# Designing a minibinder for an ArnR1-like winged helix protein

The target is an ArnR1-like winged helix-turn-helix domain-containing protein from the Asgard group.

Target sequence: MRRRSDDLDKWIAILSKLAQCEDGTSDDQNLGLSFYAIRSTAVSDYHKLTEILADMEKKGFIRVIEEEKELPDGGRTTIKRYKITLKGMQTLFQILIPARDALRKLDY

Starting binder sequence: SKDERELERLMRITAKVIARTEDPVAKQQMKNFLDLAKGVQKAGMPKIVGVLRRHFMELVVENGLEKIYRAVQ

Modelled complex:
């Protein structure tokens, strides 16, 4: 329970994780992260993460790609994968990270 | 590290493309990309150079800069 900057830290964590997806030479290697992968490393609250990702998509910071997967029991499901956009990269490094750094200086 | 060297190389290539780009809209887009890459370097996140390279190539293609890009590699 820190400061109102906790949401800023969540946005940075999500976009940073998406930005660190390894780039591949094919769409299969460059599909982005699943909701679960993001949830396990950045924001564990299902409803909060859902809300943030919807807002990021609306603002154009991420793209949503649908992937079909075969489950271990032979069933099939559609999962969403999330990729950071160029706008998202620019927002992360030119706005969000500098804002966090500036806020941290004010706490001194 | 290998990622830091690749990021620095990408930044040098981007600067050379900027210098040879005459169209002011394309030039500004590549300048904005270089500023992004500098931000990544400052943040100490060179691991994302792969994603940066993809966006770089998309900008090169979108702005018709392929000949310039080949010349400066």
């Amino acid at each position: 329970m820190r400061r109102r900057s906790d949401d800023l830290d969540k946005w940075i964590a999500i976009l940073s994780k998406l930005a660190q997806c390894e780039d591949g030479t094919s769409d299969d290697q460059n599909l982005g992260l699943s909701f679960y992968a993001i949830r396990s490393t950045a924001v564990s609250d299902y409803h909060k993460l859902t809300e943030i990702l919807a807002d990021m998509e609306k603002k154009g910071f991420i793209r949503v790609i649908e992937e079909e997967k075969e489950l271990p029991d032979g069933g099939r499901t559609t999962i969403k994968r999330y990729k950071i956009t160029l706008k998202g990269m620019q927002t992360l490094f030119q706005i969000l990270i500098p804002a966090r750094d500036a806020l941290r200086k004010l706490d001194y | 590290s290998k990622d830091e060297r690749e990021l620095e190389r990408l930044m040098r290539i981007t600067a050379k493309v900027i210098a040879r780009t005459e169209d002011p809209v394309a030039k500004q887009q590549m300048k904005n990309f270089l500023d992004l890459a500098k931000g990544v370097q400052k943040a100490g996140m060179p691991k994302i150079v792969g994603v940066l390279r993809r966006h770089f190539m998309e900008l090169v293609v979108e702005n018709g800069l392929e000949k310039i890009y080949r010349a400066v590699q």

All structures and binding effects described here come from computation, not from experiment.

## Candidate 1

Does changing aspartate 35 to leucine make a stronger binder?

Prediction: No, it binds about as well as the parent, the best design so far. In the binder's second helix, either side chain only grazes target Gln94, so swapping charge for hydrocarbon probably matters little. The starting design remains the parent.

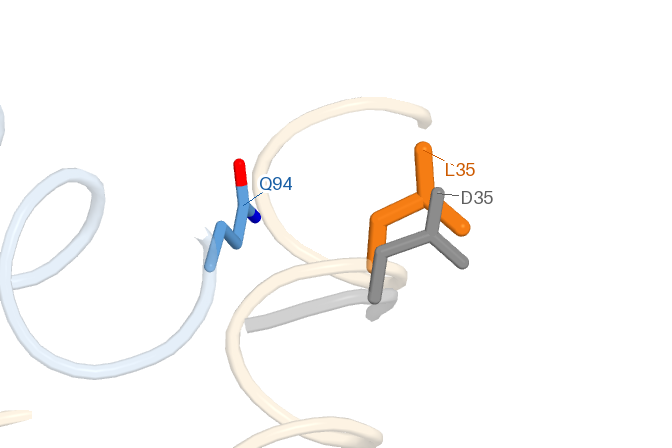
Binder aspartate 35 to leucine near target Gln94, with the old side chain gray, the new one orange and the target blue. In every panel, a dashed line is a polar contact in that particular model; some don't hold up in repeat predictions, and the text doesn't count them.

## Candidate 2

How would glycine 50 to proline change the binder's engagement with the target?

Prediction: Engagement is essentially unchanged. Gly50, in the binder's third helix, brushes target Asp23, while proline has no lasting contact. Binder Val51 gains packing against target Ala19, and binder His55 a hydrogen bond to the target's Ile84 backbone, without evident benefit. Glycine stays.

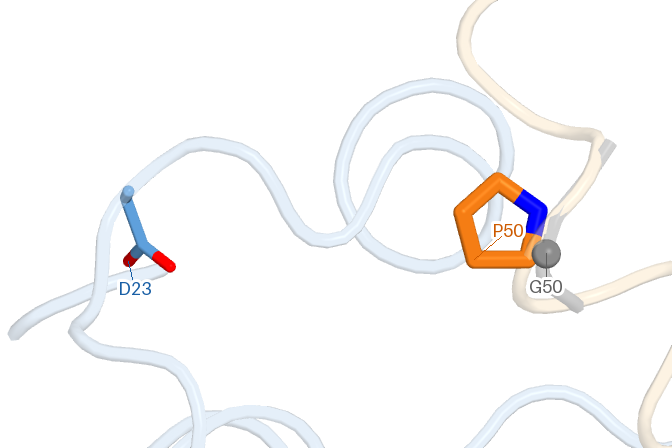
Binder glycine 50 to proline, with target Asp23.

## Candidate 3

In which direction, if any, does leucine 36 to histidine move binding?

Prediction: Sharply downward. From the binder's second helix, Leu36 rests against target Met89, Gln90 and Phe93. The variant cannot be placed reliably, but a polar ring plausibly suits this largely nonpolar patch poorly. Leucine stays.

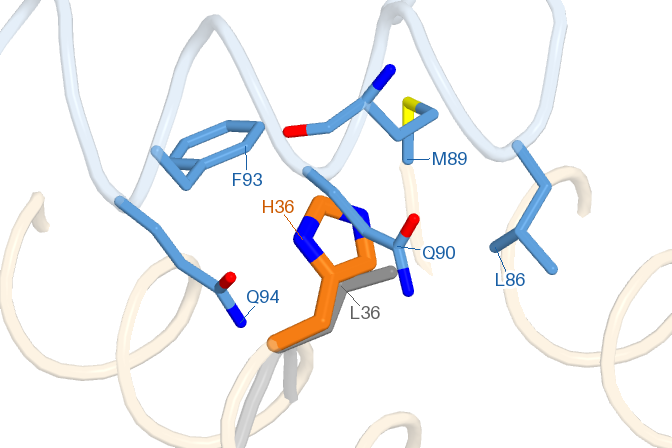
Binder leucine 36 to histidine, overlaid on the parent's pose beside target Met89, Gln90 and Phe93.

## Candidate 4

Is the valine 40 to lysine variant a stronger binder?

Prediction: No, it is far weaker. Val40, one turn along the binder's second helix, touches target Phe93. No dependable arrangement emerges with lysine, perhaps because a charge is costly in this nonpolar contact. The parent stands.

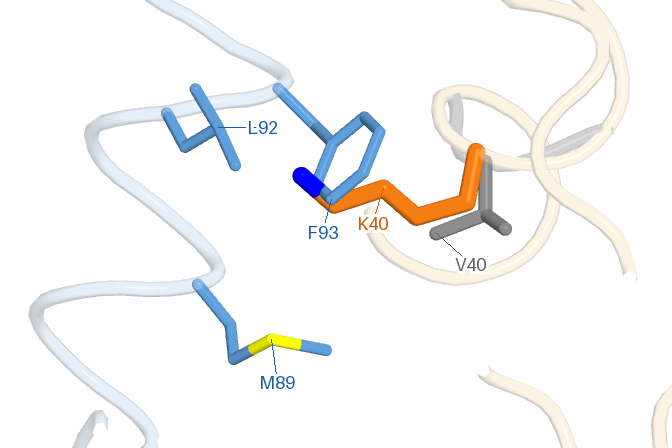
Binder valine 40 to lysine, overlaid on the parent's pose beside target Met89, Leu92 and Phe93.

## Candidate 5

How would valine 40 to phenylalanine affect engagement?

Prediction: It weakens engagement greatly. Valine sits against target Phe93, whereas this variant has no trustworthy bound structure to explain its result. Hydrophobicity alone is apparently insufficient in this parent, which is retained.

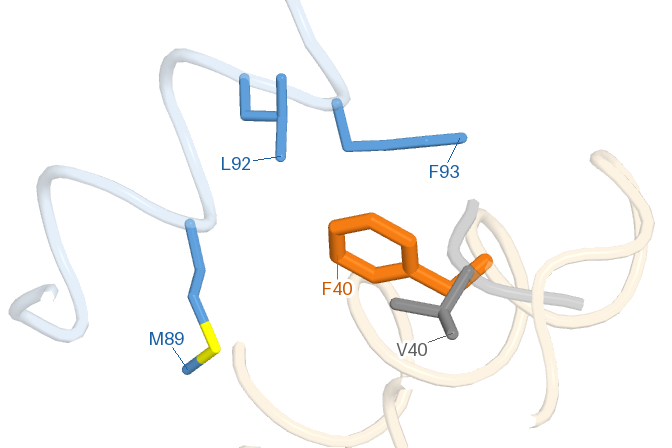
Binder valine 40 to phenylalanine, with target Met89, Leu92 and Phe93.

## Candidate 6

Which way, if at all, does leucine 52 to glutamate shift binding?

Prediction: Steeply downward. Leu52, in the binder's third helix, lies against target Met89. The variant's placement is uncertain, but burying a carboxylate beside methionine would likely be unfavorable. Leucine is kept.

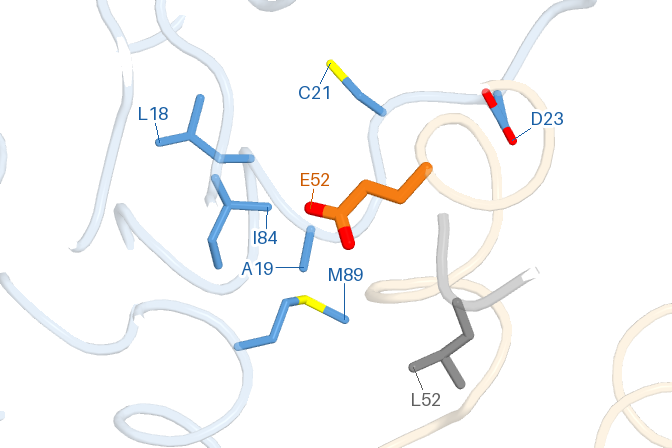
Binder leucine 52 to glutamate, overlaid on the parent's pose near target Ala19, Ile84 and Met89.

## Candidate 7

Does leucine 36 to methionine give a stronger binder?

Prediction: No, it binds about as well. Methionine keeps target Met89 and Gln90 and trades Phe93 for Leu86, while binder Leu52, His55 and Leu59 lose some packing. Another nonpolar chain seems acceptable here, but the parent stays.

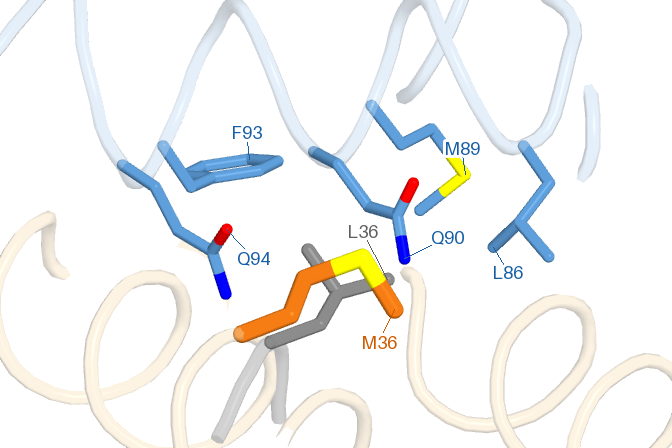
Binder leucine 36 to methionine, with target Leu86, Met89, Gln90 and Phe93.

## Candidate 8

What would valine 51 to threonine do to engagement?

Prediction: It strengthens engagement greatly. Val51, in the binder's third helix, contacts target Met89. Threonine preserves that contact, adds packing against target Glu22, and hydrogen-bonds to the backbone of target Ala19 and Glu22. Binder Arg54 also gains a hydrogen bond to the target's Ile84 backbone.

Threonine has nearly valine's shape, with a hydroxyl in place of one methyl, so it probably satisfies polar backbone groups without disturbing the fit. This candidate becomes the parent.

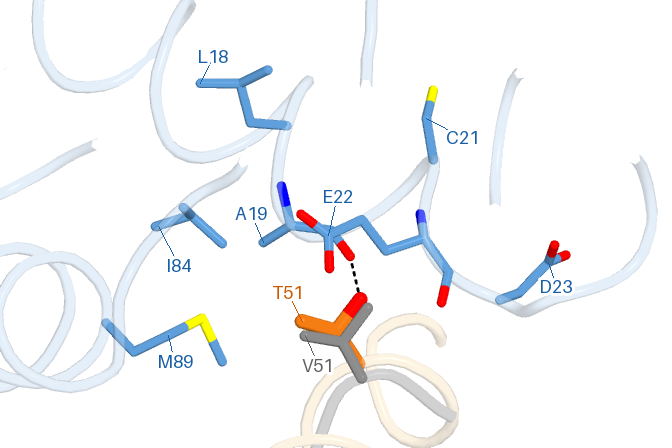
Binder valine 51 to threonine, with target Ala19, Glu22 and Met89.

## Candidate 9

In which direction, if any, does glutamate 6 to arginine move binding?

Prediction: There is no clear change. Neither side chain makes a persistent target contact from the binder's first helix, which may be why reversing the charge is harmless. The parent stands.

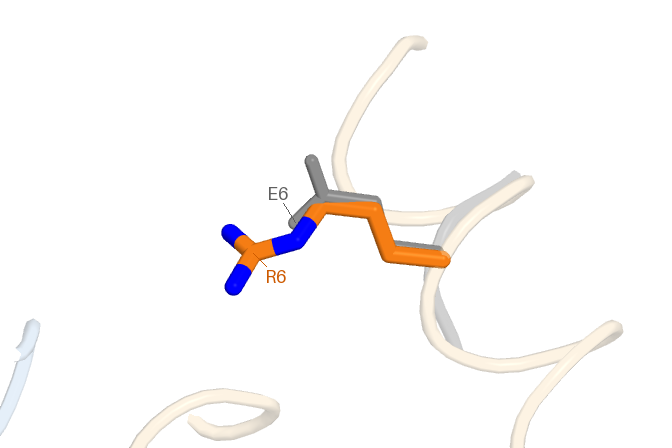
Binder glutamate 6 to arginine, with no target residue near enough to show.

## Candidate 10

With Thr51 now in the binder, does valine 40 to lysine strengthen binding?

Prediction: No, binding is weaker. Lysine maintains valine's contact with target Phe93, and binder His55 gains one with target Met89, so the contacts do not explain the decline. The cost of partly shielding a charge from water might. Valine stays.

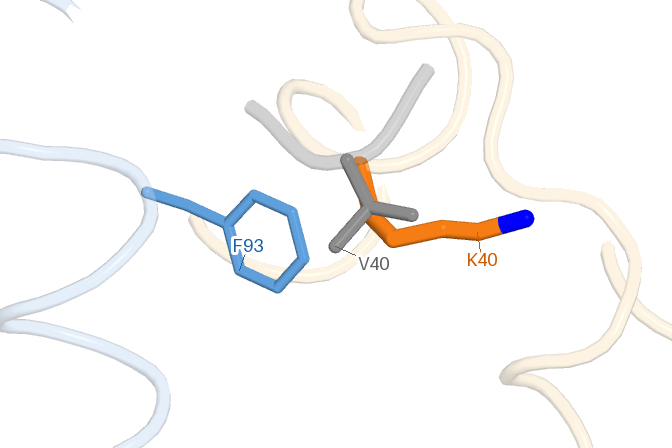
Binder valine 40 to lysine, with target Phe93.

## Candidate 11

How would valine 40 to tyrosine change engagement?

Prediction: It leaves engagement much the same. Tyrosine retains target Phe93, and both packs against target Met89 and hydrogen-bonds to its backbone. Binder Met45 and Ile48 lose touch with target Phe93, possibly cancelling the gain. A large ring can thus fit this parent, although it is not adopted.

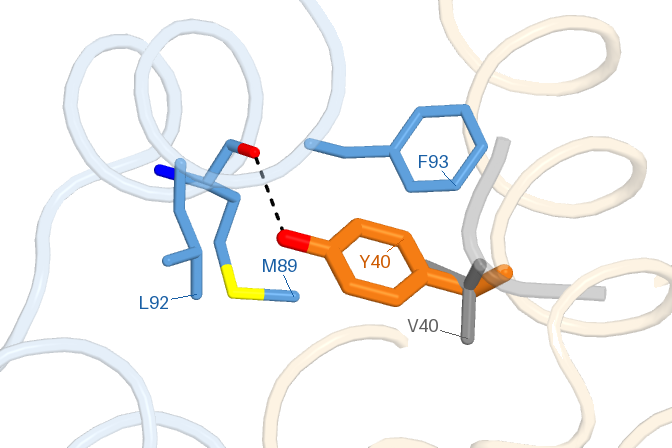
Binder valine 40 to tyrosine, with target Met89, Leu92 and Phe93.

## Candidate 12

Which way, if at all, does leucine 36 to glycine shift binding?

Prediction: Far downward. The variant has no reliable bound arrangement. Glycine removes the side chain that covers target Met89, Gln90 and Phe93, and may also loosen the binder's helix. Leucine remains.

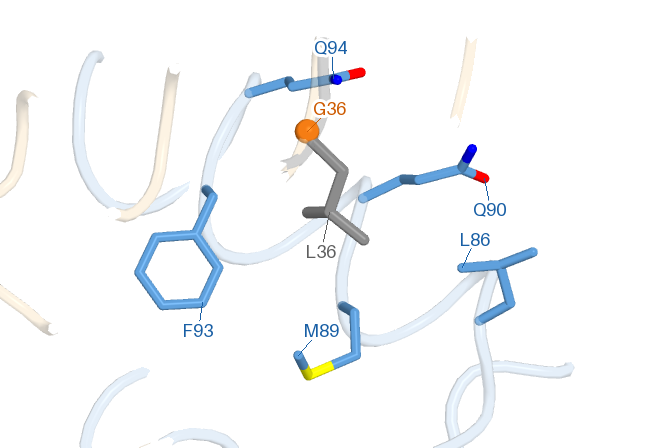
Binder leucine 36 to glycine, overlaid on the parent's pose beside target Met89, Gln90 and Phe93.

## Candidate 13

Is the histidine 55 to leucine variant a stronger binder?

Prediction: Yes, it is stronger. His55, in the binder's third helix, meets target Thr85 and Leu86. Leucine holds both and also reaches target Met89, probably matching this nonpolar surface better. Nearby, binder Arg54 gains packing against target Glu22, and binder Glu58 forms a salt bridge with target Arg63. Leu55 joins Thr51 in the new parent.

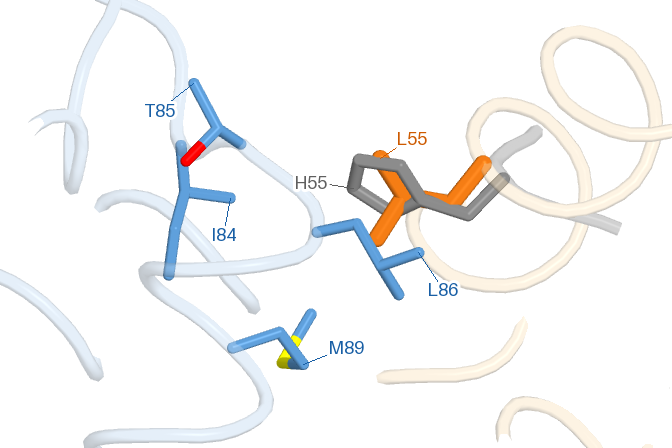
Binder histidine 55 to leucine, with target Thr85, Leu86 and Met89.

## Candidate 14

How would glutamate 6 to arginine affect this parent's engagement?

Prediction: Engagement stays about level. Glutamate has no stable target contact, and arginine merely skims target Asp23 without forming a salt bridge. The replacement is not kept.

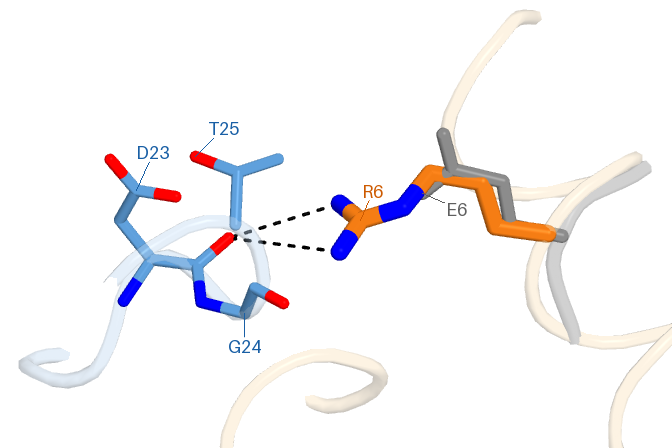
Binder glutamate 6 to arginine, with target Asp23, Gly24 and Thr25.

## Candidate 15

In which direction, if any, does valine 40 to methionine move binding?

Prediction: Neither way appreciably. Methionine adds target Met89 to the existing Phe93 contact, but binder Ile48 loses its own contact with that ring. The exchange appears even, and valine stays.

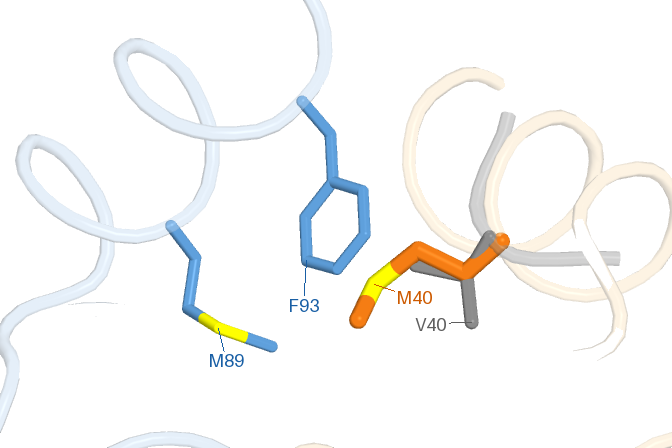
Binder valine 40 to methionine, with target Met89 and Phe93.

## Candidate 16

Does leucine 55 to arginine make a stronger binder?

Prediction: No, a much weaker one. Arginine forms a salt bridge with target Glu22 and a hydrogen bond to the target's Ile84 backbone. However, it gives up leucine's packing against target Thr85, Leu86 and Met89, and brings positive charge near target Arg63. These costs likely outweigh the new polar contacts. Leucine is retained.

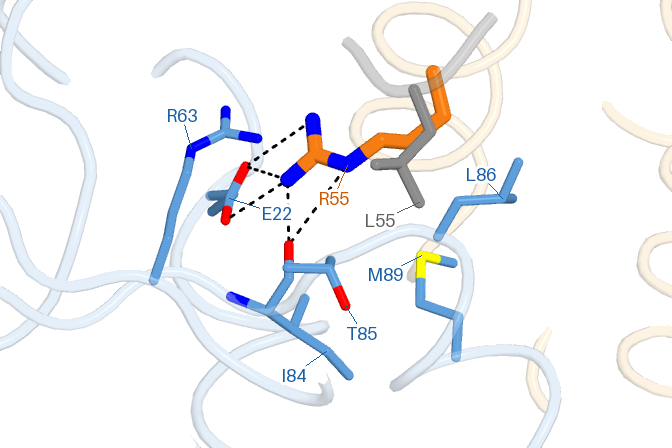
Binder leucine 55 to arginine, with target Glu22, Arg63, Ile84 and Met89.

## Candidate 17

What would glycine 39 to histidine do to engagement?

Prediction: It makes little difference. Gly39, in the binder's second helix, lightly touches target Phe93, while histidine leans on target Gln94. That contact may be too peripheral to matter. The parent stands.

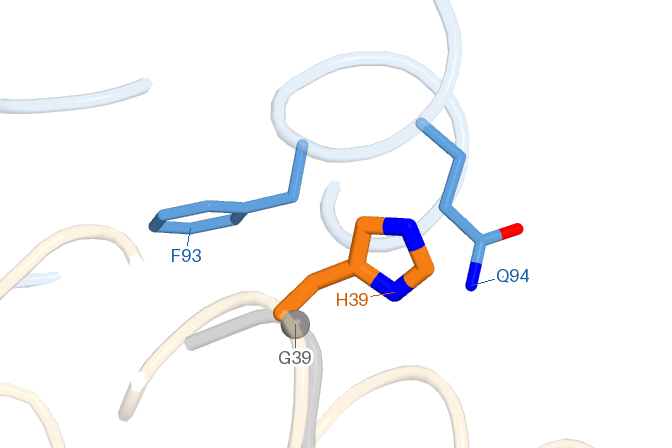
Binder glycine 39 to histidine, with target Phe93 and Gln94.

## Candidate 18

Which way, if at all, does isoleucine 48 to alanine shift binding?

Prediction: Upward, as binding improves. Ile48, in the binder's third helix, contacts target Ala19, Gln20, Met89 and Phe93. Alanine keeps only Ala19, while binder Met45 and Lys47 gain packing against target Gln20. The contacts alone do not settle why this helps. A small, helix-favoring residue may let its neighbors seat more comfortably. The replacement is kept.

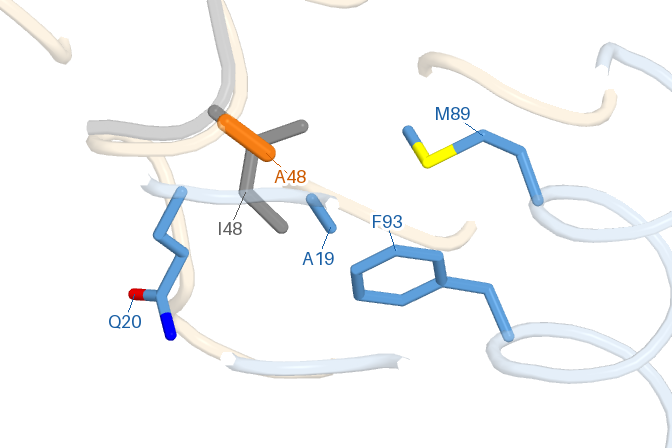
Binder isoleucine 48 to alanine, with target Ala19, Gln20, Met89 and Phe93.

## What the target wants

The best design is candidate 18, which combines valine 51 to threonine, histidine 55 to leucine and isoleucine 48 to alanine. It is predicted to bind far better than the start, and its interface is modelled with confidence.

Final binder sequence: SKDERELERLMRITAKVIARTEDPVAKQQMKNFLDLAKGVQKAGMPKAVGTLRRLFMELVVENGLEKIYRAVQ

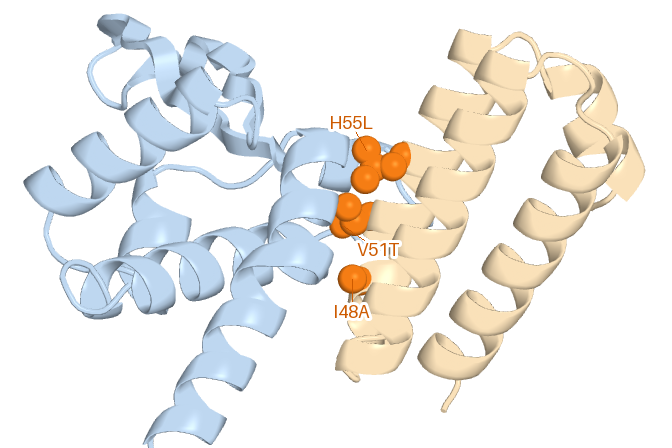
The final complex, with the target pale blue, the binder pale orange and side chains that differ from the start as orange spheres.

The predictions favor a nonpolar face on the binder's second and third helices, covering target Leu86, Met89 and Phe93. Binder Leu36, Val40, Leu52 and Leu55 form its center, flanked by Ala43, Met45 and Leu59. Position 36 also accepts methionine, and position 40 accepts methionine or tyrosine in designs carrying Thr51.

Beside this face, they favor a small residue at binder position 48 and threonine at 51, whose hydroxyl can reach the target backbone at Ala19. Binder Arg54 and Glu58 make modelled salt bridges with target Glu22 and Arg63, respectively, though neither is tested by replacement.

The predictions argue against histidine or glycine at binder position 36, lysine at 40, glutamate at 52 and arginine at 55, as well as phenylalanine at 40 in the starting design. The replacements tried at 6, 35, 39 and 50 offer no clear gain. Overall, new polar contacts look most useful when they leave the nonpolar packing intact.